# Mutating a nanobody against a bacterial macro domain

The target was a bacterial macro domain-containing protein.

Target sequence: MLERIEVTAGDLLAAPVDAIVNAANERLHHGGGLARAIASAAGPELVRESREIGFVPTGQAVATTAGRLPQRYVLHTPGPLWRGGGEGEPELLADCHRSVVALAAQLGARSLALPAISTGIFGYPVGLAAEVAVPATAEALARHPEVERVRFCLREAEAHQAFARALSAARGQTP

Starting nanobody, numbered sequentially along the chain: QVQLQESGGGLVQPGGSLRLSCAASGTDSRLYAMGWYRQAPGKERELVASIFGRTYVYYAESVEGRFTISRDNVKNTLYLQMNSLKPEDTAMYYCRDIPNGSWGQGTQVTVSS

This is the structural model for those sequences.
Amino acid sequence: MLERIEVTAGDLLAAPVDAIVNAANERLHHGGGLARAIASAAGPELVRESREIGFVPTGQAVATTAGRLPQRYVLHTPGPLWRGGGEGEPELLADCHRSVVALAAQLGARSLALPAISTGIFGYPVGLAAEVAVPATAEALARHPEVERVRFCLREAEAHQAFARALSAARGQTP
Amino acid sequence: QVQLQESGGGLVQPGGSLRLSCAASGTDSRLYAMGWYRQAPGKERELVASIFGRTYVYYAESVEGRFTISRDNVKNTLYLQMNSLKPEDTAMYYCRDIPNGSWGQGTQVTVSS
């Protein structure tokens, strides 16, 4: 399953995958950061579907069509707001990764691209986020063999390095 | 893919009660994230209540305290108990498998004035 994970500097919105993941908020108001970029590129169909869904708890995931984006789906998952790490943020972030992999499997999406969830406006320190995200994704992939590839599409060098280190560390600990 | 069928709607007087059911097929005991929505004539469909996993239940403000969402994983059925019904609750009610967007066909609830 770790062999199905890769880290790339590529553009998430252009990723050649079945589904991309949006770092959403619980109301699916796509007003800033990555969420705004996705909503702008996808167009009004995604926004209308998001409003109809209405609410998604942190750690859960829902799908919309991708609209004008080249993928089949956008999977929206609200990550935790970082408040110092003592309010269950690592567990909630892990839940996001489990939820989007499980949803991808349910939808028949065989490939998935993710951002560094919660590390933008939500403030999750990127090194700590990588240490949660990579193992949680690997665990989820073990449970869902039909999801053949996950890529973390990370443009910022710090995020790319943090996730690459976390992936290397996870591979070094596999007996 | 899940297939959903609602039942239990009908005509009821103000102050009355109804229990809606949503039978799911093509899924297992993982009716994990389900919701009830309603659409009145000329209005957009709106979220009424949802349940995610074992612990998270959400209610729209307009129905809180009067409606109760529940599910029976053995029967693969989602329920909406509706008490103290008002004319404003008149609508077509739909269940949804929230994450992937599957909808039932709907069941009509009419609260007579």
């Amino acid at each position: 399953m770790l062999e199905r994970i890769e880290v790339t500097a590529g553009d998430l919105l252009a990723a050649p995958v079945d589904a991309i993941v949006n770092a959403a908020n619980e109301r699916l108001h796509h007003g800033g950061g990555l969420a705004r970029a996705i909503a702008s590129a996808a167009g009004p169909e995604l926004v209308r579907e998001s409003r109809e869904i209405g609410f998604v708890p942190t750690g859960q995931a829902v799908a919309t069509t991708a609209g004008r984006l080249p993928q089949r789906y956008v999977l929206h998952t609200p990550g935790p707001l970082w408040r110092g790490g003592g309010e269950g943020e690592p567990e909630l972030l892990a839940d996001c990764h489990r939820s989007v992999v499980a949803l991808a499997a349910q939808l028949g999406a065989r490939s998935l691209a993710l951002p560094a969830i919660s590390t933008g406006i939500f403030g999750y320190p990127v090194g700590l986020a990588a240490e949660v995200a990579v193992p949680a994704t690997a665990e989820a992939l073990a449970r869902h063999p039909e999801v053949e590839r996950v890529r973390f599409c990370l443009r910022e060098a710090e995020a790319h390095q943090a996730f690459a280190r976390a992936l290397s560390a996870a591979r070094g600990q596999t007996p | 893919q899940v297939q959903l069928q609602e039942s239990g709607g009908g005509l009821v007087q103000p102050g009355g009660s109804l229990r809606l059911s949503c039978a799911a097929s093509g899924t297992d005991s993982r009716l994990y994230a389900m919701g009830w929505y309603r659409q009145a004539p000329g209005k957009e469909r709106e979220l009424v209540a949802s349940i995610f996993g074992r612990t998270y239940v959400y209610y729209a403000e307009s129905v809180e305290g009067r409606f109760t969402i529940s599910r029976d994983n053995v029967k693969n059925t989602l329920y909406l108990q509706m008490n103290s019904l008002k004319p404003e609750d008149t609508a077509m009610y739909y269940c949804r498998d929230i994450p992937n967007g599957s909808w039932g066909q709907g069941t009509q609830v009419t609260v007579s004035s």

All structures and binding changes described here came from computational prediction, not from laboratory measurement.

## The aromatic face and the base of CDR3

The first variant combined Y32V in CDR1, Y56L in CDR2 and R96K in CDR3, and was predicted to bind much more weakly than the starting design. In the parent, Y32 lay against target Q60 and Y56 against target F55 and P57, while R96 only grazed the surface. Smaller aliphatic side chains may have covered these patches poorly, but the variant had no reliable docked structure, and no single mutation could be blamed.

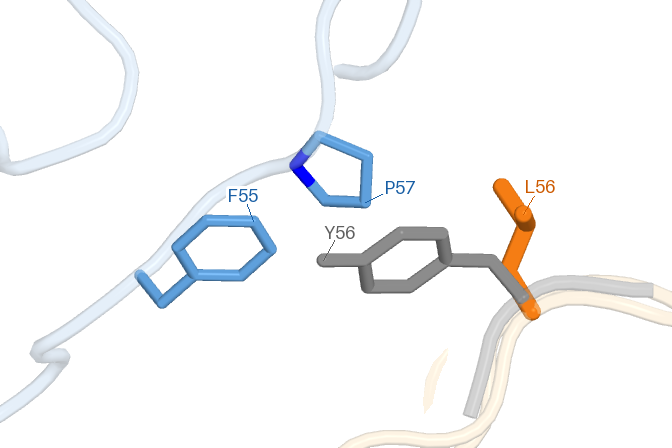
Y56L beside target F55 and P57, with the variant laid onto the parent's pose, the old side chain in gray, the new one in orange and target residues in blue. In every panel, a dashed line is a polar contact in that particular model; the text counts only contacts that most of the models share.

F52I and Y58F in CDR2, with N100S in CDR3, were predicted to impair binding severely. Binder F52 had rested on target P57 and Q60, Y58 had hydrogen-bonded to target R27, and N100 had made only marginal contact. The mutations removed a packing ring and a hydroxyl, but without a trustworthy model of the complex their separate costs remained unknown.

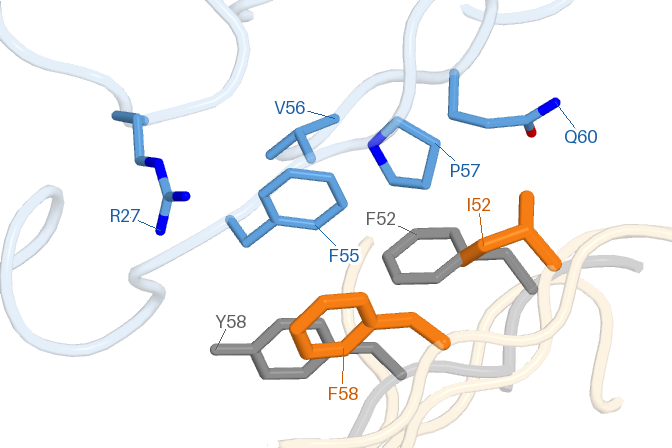
F52I and Y58F with target R27, F55, V56, P57 and Q60.

For I98Y alone, in CDR3, the predicted effect was strongly negative. The isoleucine had brushed target I53 and V62, and the variant could not be placed with confidence. Perhaps the loop, as it then stood, could not accommodate the larger ring. The starting design remained the parent.

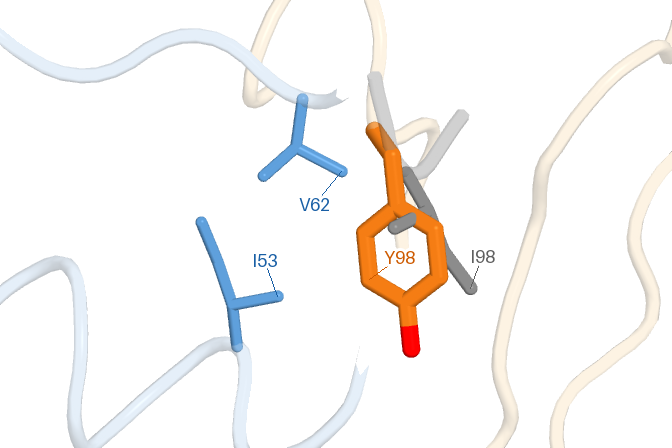
I98Y with target I53 and V62.

## The CDR2 turn and the far end of CDR3

G53I, Y56K and V57L, all in CDR2, were predicted to boost binding greatly, and this variant became the parent. Where the glycine had made no lasting contact, binder I53 formed a backbone hydrogen bond to target Q60. K56 gave up the tyrosine's packing on target F55 and P57, L57 stayed out of the interface, and binder T55 settled onto target P57. Replacing a flexible glycine may have favored a better-fitting turn, although the mutations were not tested separately.

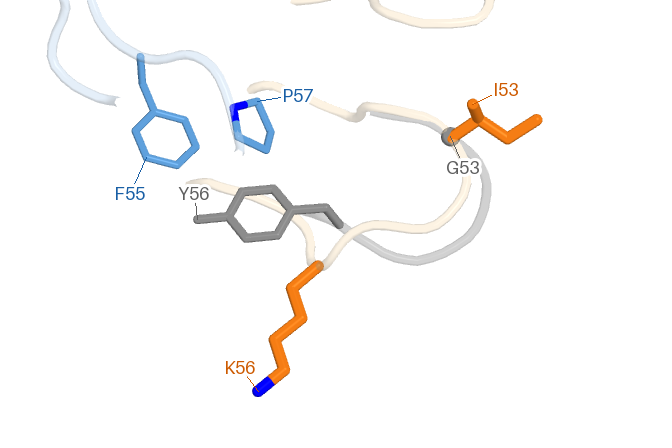
Y56K and G53I with target F55 and P57.

T55L, in the same turn, was predicted to diminish binding sharply. The leucine did not keep the threonine's contact with target P57, which binder K56 took over, and the backbone bond from binder I53 to target Q60 disappeared. This suggested that the longer side chain rearranged the turn.

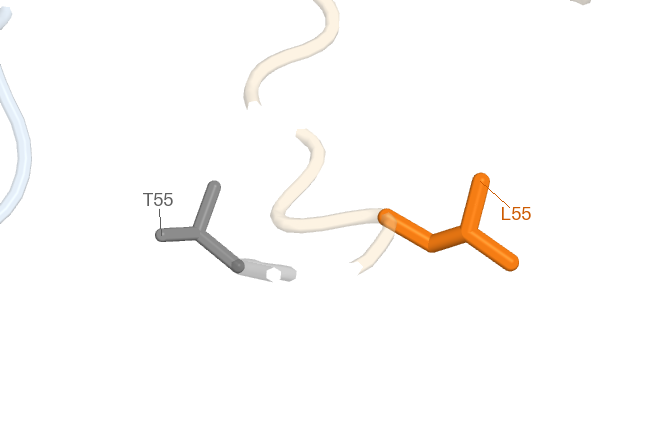
T55L, with the parent laid onto the new pose and no target residue near enough to draw.

With G101R in CDR3, the nanobody was predicted to bind far more weakly. Unlike the glycine, the arginine engaged the target, forming a salt bridge with its E49 and packing against its A63 and T64. However, binder I53 lost its bond to target Q60. An attractive local charge pair may thus have come at the expense of how CDR2 sat.

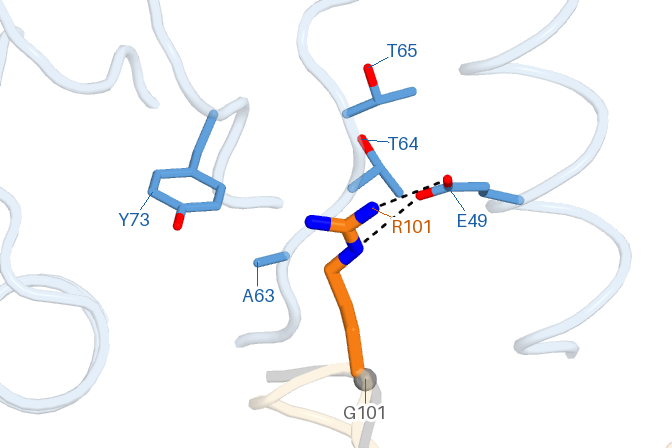
G101R with target E49, A63, T64, T65 and Y73.

Back in CDR2, T55P had a large negative predicted effect. As with leucine, position 55 left target P57, binder K56 moved in, and the backbone bond to target Q60 was lost. Such different replacements causing the same changes suggested that the small, hydroxyl-bearing threonine supported the shape of this turn.

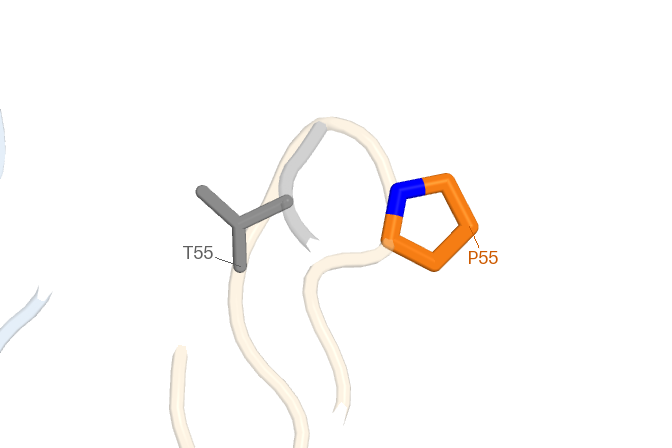
T55P, with the parent superimposed on the new pose and no target residue within drawing range.

N100R in CDR3 was predicted to improve binding and was carried forward. The asparagine had hardly reached the target helix bearing L103, Q106 and L107, whereas the arginine packed against Q106 and L107. No salt bridge appeared, so the benefit probably came from reach: arginine's long aliphatic stem can lie along a surface while its charged tip stays solvated.

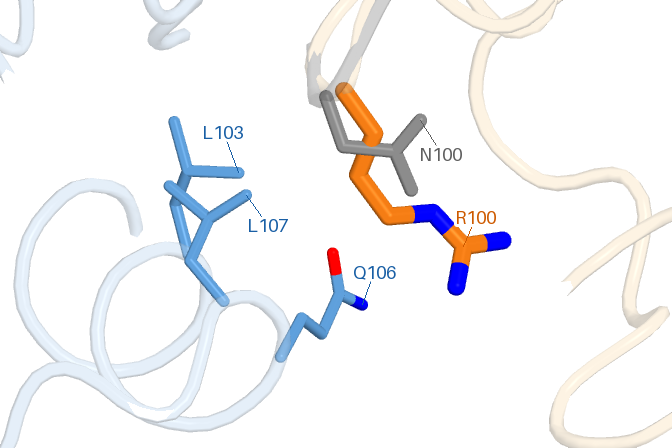
N100R with target L103, Q106 and L107.

## CDR2 against the target's F55 to Q60 loop

Together, the CDR2 mutations F52I and R54Y were predicted to impair binding greatly. They removed the ring that lay on target P57 and Q60 and the positive charge that paired with D95 in a target helix. No dependable binding mode emerged. Either loss could have been responsible, since isoleucine offers no flat face and tyrosine cannot replace a salt bridge.

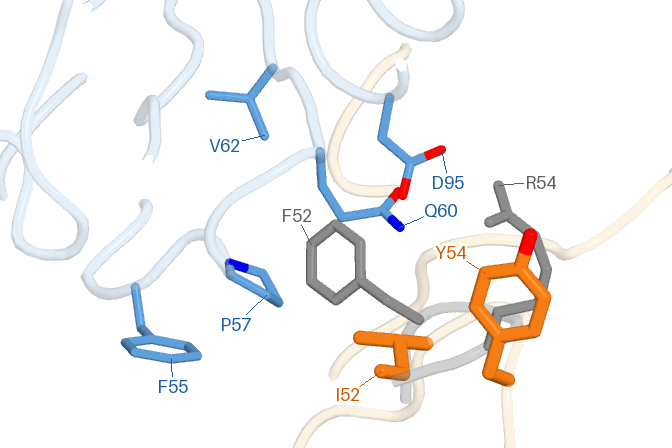
F52I and R54Y laid onto the parent's pose, with target F55, P57, Q60, V62 and D95.

The variant with F52W and Y58H was predicted to bind more tightly and became the parent. Binder W52 kept the packing on target P57 and Q60 and extended it to V56. H58 still lay against target F55 but lacked the tyrosine's hydrogen bond to target R27. Binder I53 also lost its bond to target Q60, and T55 its packing on target P57, so neither contact was indispensable. The broader indole plausibly compensated, though its contribution was not isolated from that of H58.

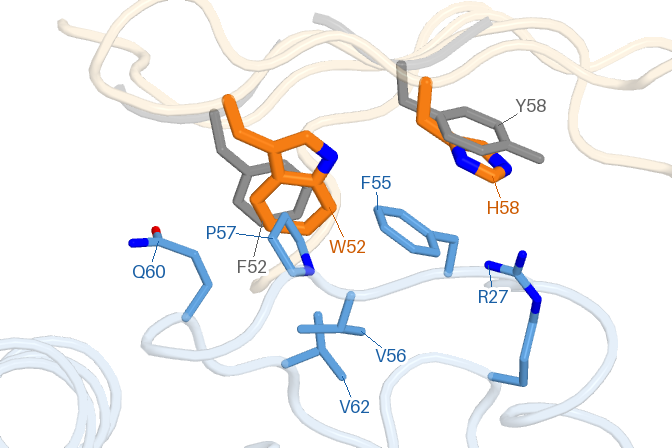
F52W and Y58H with target R27, F55, V56, P57, Q60 and V62.

## CDR3 across the target's strand and helices

I53E in CDR2, with I98Y and P99Y in CDR3, left predicted binding essentially unchanged and was not kept. Binder E53 restored the backbone bond to target Q60, and Y98 turned a glancing contact with target I53 and V62 into packing. Y99 lay on target L103 and Q106 but lacked the proline's backbone hydrogen bond to target A63. Target E52 switched its salt bridge from binder R45 to R96, and R100 stopped packing against target Q106. Gains and losses apparently balanced.

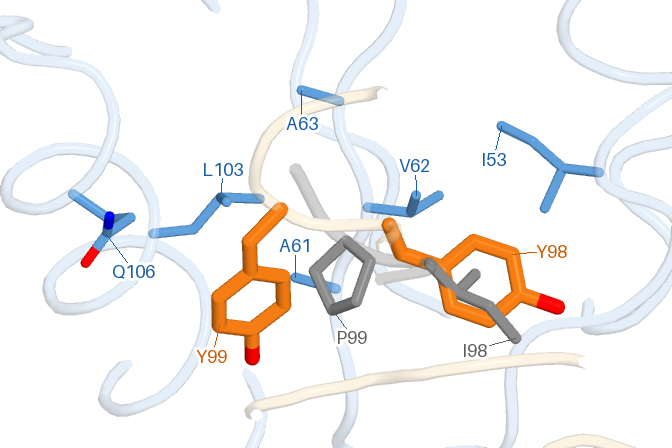
P99Y and I98Y with target I53, A61, V62, A63, L103 and Q106.

G101R, tried alone on this newer parent, was predicted to diminish binding greatly. The arginine again paired with target E49, while binder E44 gained a salt bridge to target R51 and W52 reached target V62. Yet binder P99 lost both its backbone bond to target A63 and its packing on target L103. The arginine seemed to displace the middle of CDR3, with nothing there to replace the lost contacts.

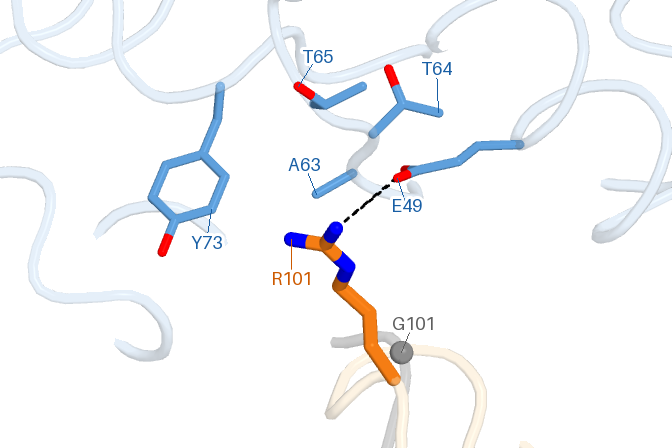
G101R in the newer parent, with target E49, A63, T64, T65 and Y73.

The predicted effect of S50E in CDR2 plus R96L and I98G in CDR3 was strongly negative. The original residues had touched the target only lightly: S50 at its F55, R96 at its E52, I53 and A63, and I98 at its I53 and V62. The variant yielded no credible pose, so contacts did not explain the drop. Losing a positive charge near target E52, or loosening the loop with glycine, may have contributed.

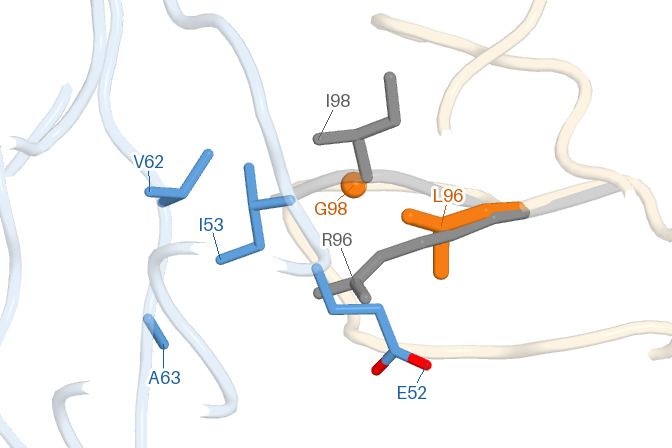
R96L and I98G laid onto the parent's pose, with target E52, I53, V62 and A63.

Combining I98Y, P99Y and G101R in CDR3 was predicted to boost binding, and all three were kept. Y98 packed against target V62, Y99 spread over target A102, L103 and Q106, and R101 paired with target E49 while lying against target Y73. Elsewhere, binder Y32 packed on target Q106 as R100 ceased to, binder I53 regained its bond to target Q60, and R96 replaced R45 as the partner of target E52.

I98Y and G101R had each been very unfavorable alone, with proline at 99. A reasonable inference was that tyrosine at 99 gave the loop another way to sit, one compatible with both larger neighbors.

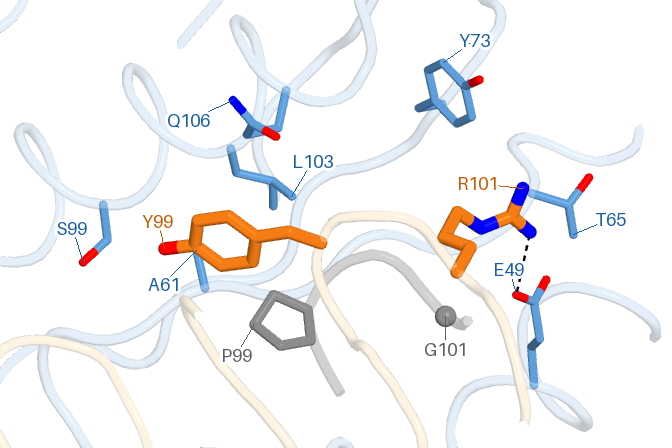
P99Y and G101R with target E49, A61, T65, Y73, S99, L103 and Q106.

## CDR1 and CDR3 around target Q106

R30Y in CDR1 was predicted to make little difference to binding, so the parent stayed. The arginine had only skimmed target Q106, and the tyrosine made no persistent contact, although binder D28 gained a hydrogen bond to that glutamine. Position 30 appeared peripheral.

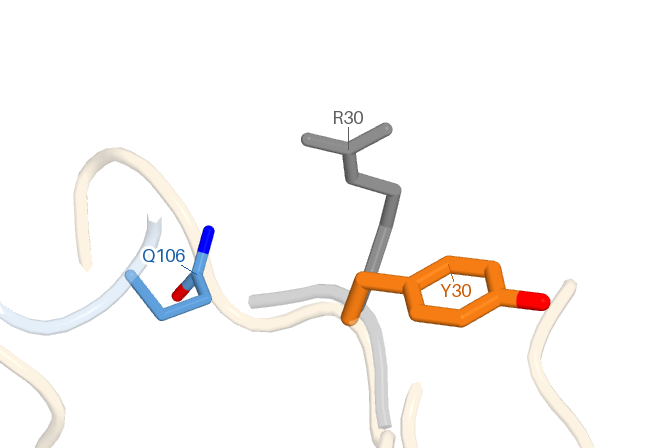
R30Y with target Q106.

Y32H in CDR1, with Y99H and R101E in CDR3, was predicted to impair binding and was not adopted. H32 lost the tyrosine's hydrogen bond and packing with target Q106. H99 bonded to the backbone of target A61 but kept only L103 among its partners on the target helix. E101 could not pair with the like-charged target E49 and merely grazed target A63. Binder R100 traded its hydrogen bond to target Q106 for packing, and framework Y37 and L47 gained contacts at target E52 and G54. These apparently did not offset the smaller rings and reversed charge, whose individual effects remained unresolved.

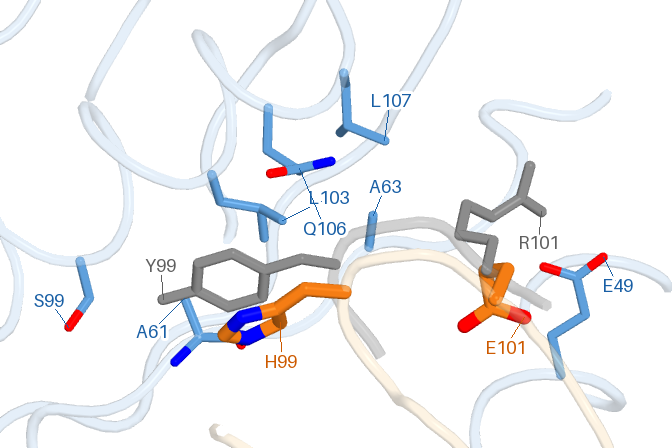
Y99H and R101E with target E49, A61, A63, S99, L103, Q106 and L107.

## The whole interface

The best design carried F52W, G53I, Y56K, V57L, Y58H, I98Y, P99Y, N100R and G101R. It had a confidently modelled interface and was predicted to bind far more tightly than the starting nanobody.

Final sequence: QVQLQESGGGLVQPGGSLRLSCAASGTDSRLYAMGWYRQAPGKERELVASIWIRTKLHYAESVEGRFTISRDNVKNTLYLQMNSLKPEDTAMYYCRDYYRRSWGQGTQVTVSS

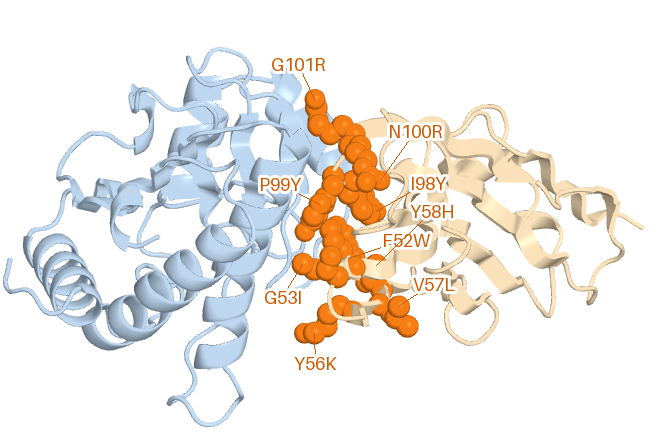
The final complex, with the target in pale blue, the binder in pale orange and side chains that differ from the start as orange spheres.

In CDR2, the predictions favored a broad aromatic at 52 over target V56, P57, Q60 and V62, a ring at 58 against target F55, and arginine at 54 to pair with target D95 and hydrogen-bond to target G59 and S99. The preferred turn had threonine at 55 and isoleucine at 53, whose backbone bonded to target Q60.

In CDR3, they favored tyrosines at 98 and 99, covering target V62 and the helix around L103, together with arginine at 101 facing target E49. Binder R96 paired with target E52, while R100 and CDR1's Y32 hydrogen-bonded to target Q106. Framework Y37 and W103 completed the surface against target I53 and E52.

The predictions argued against leucine or proline at 55, and against introducing Y98 or R101 alone beside P99. Combinations that shrank the aromatics at 32, 52 or 99, or removed arginines facing the target's acidic residues, also fared poorly. Overall, they favored broad rings and complementary charges, provided the neighboring residues let the loops accommodate them.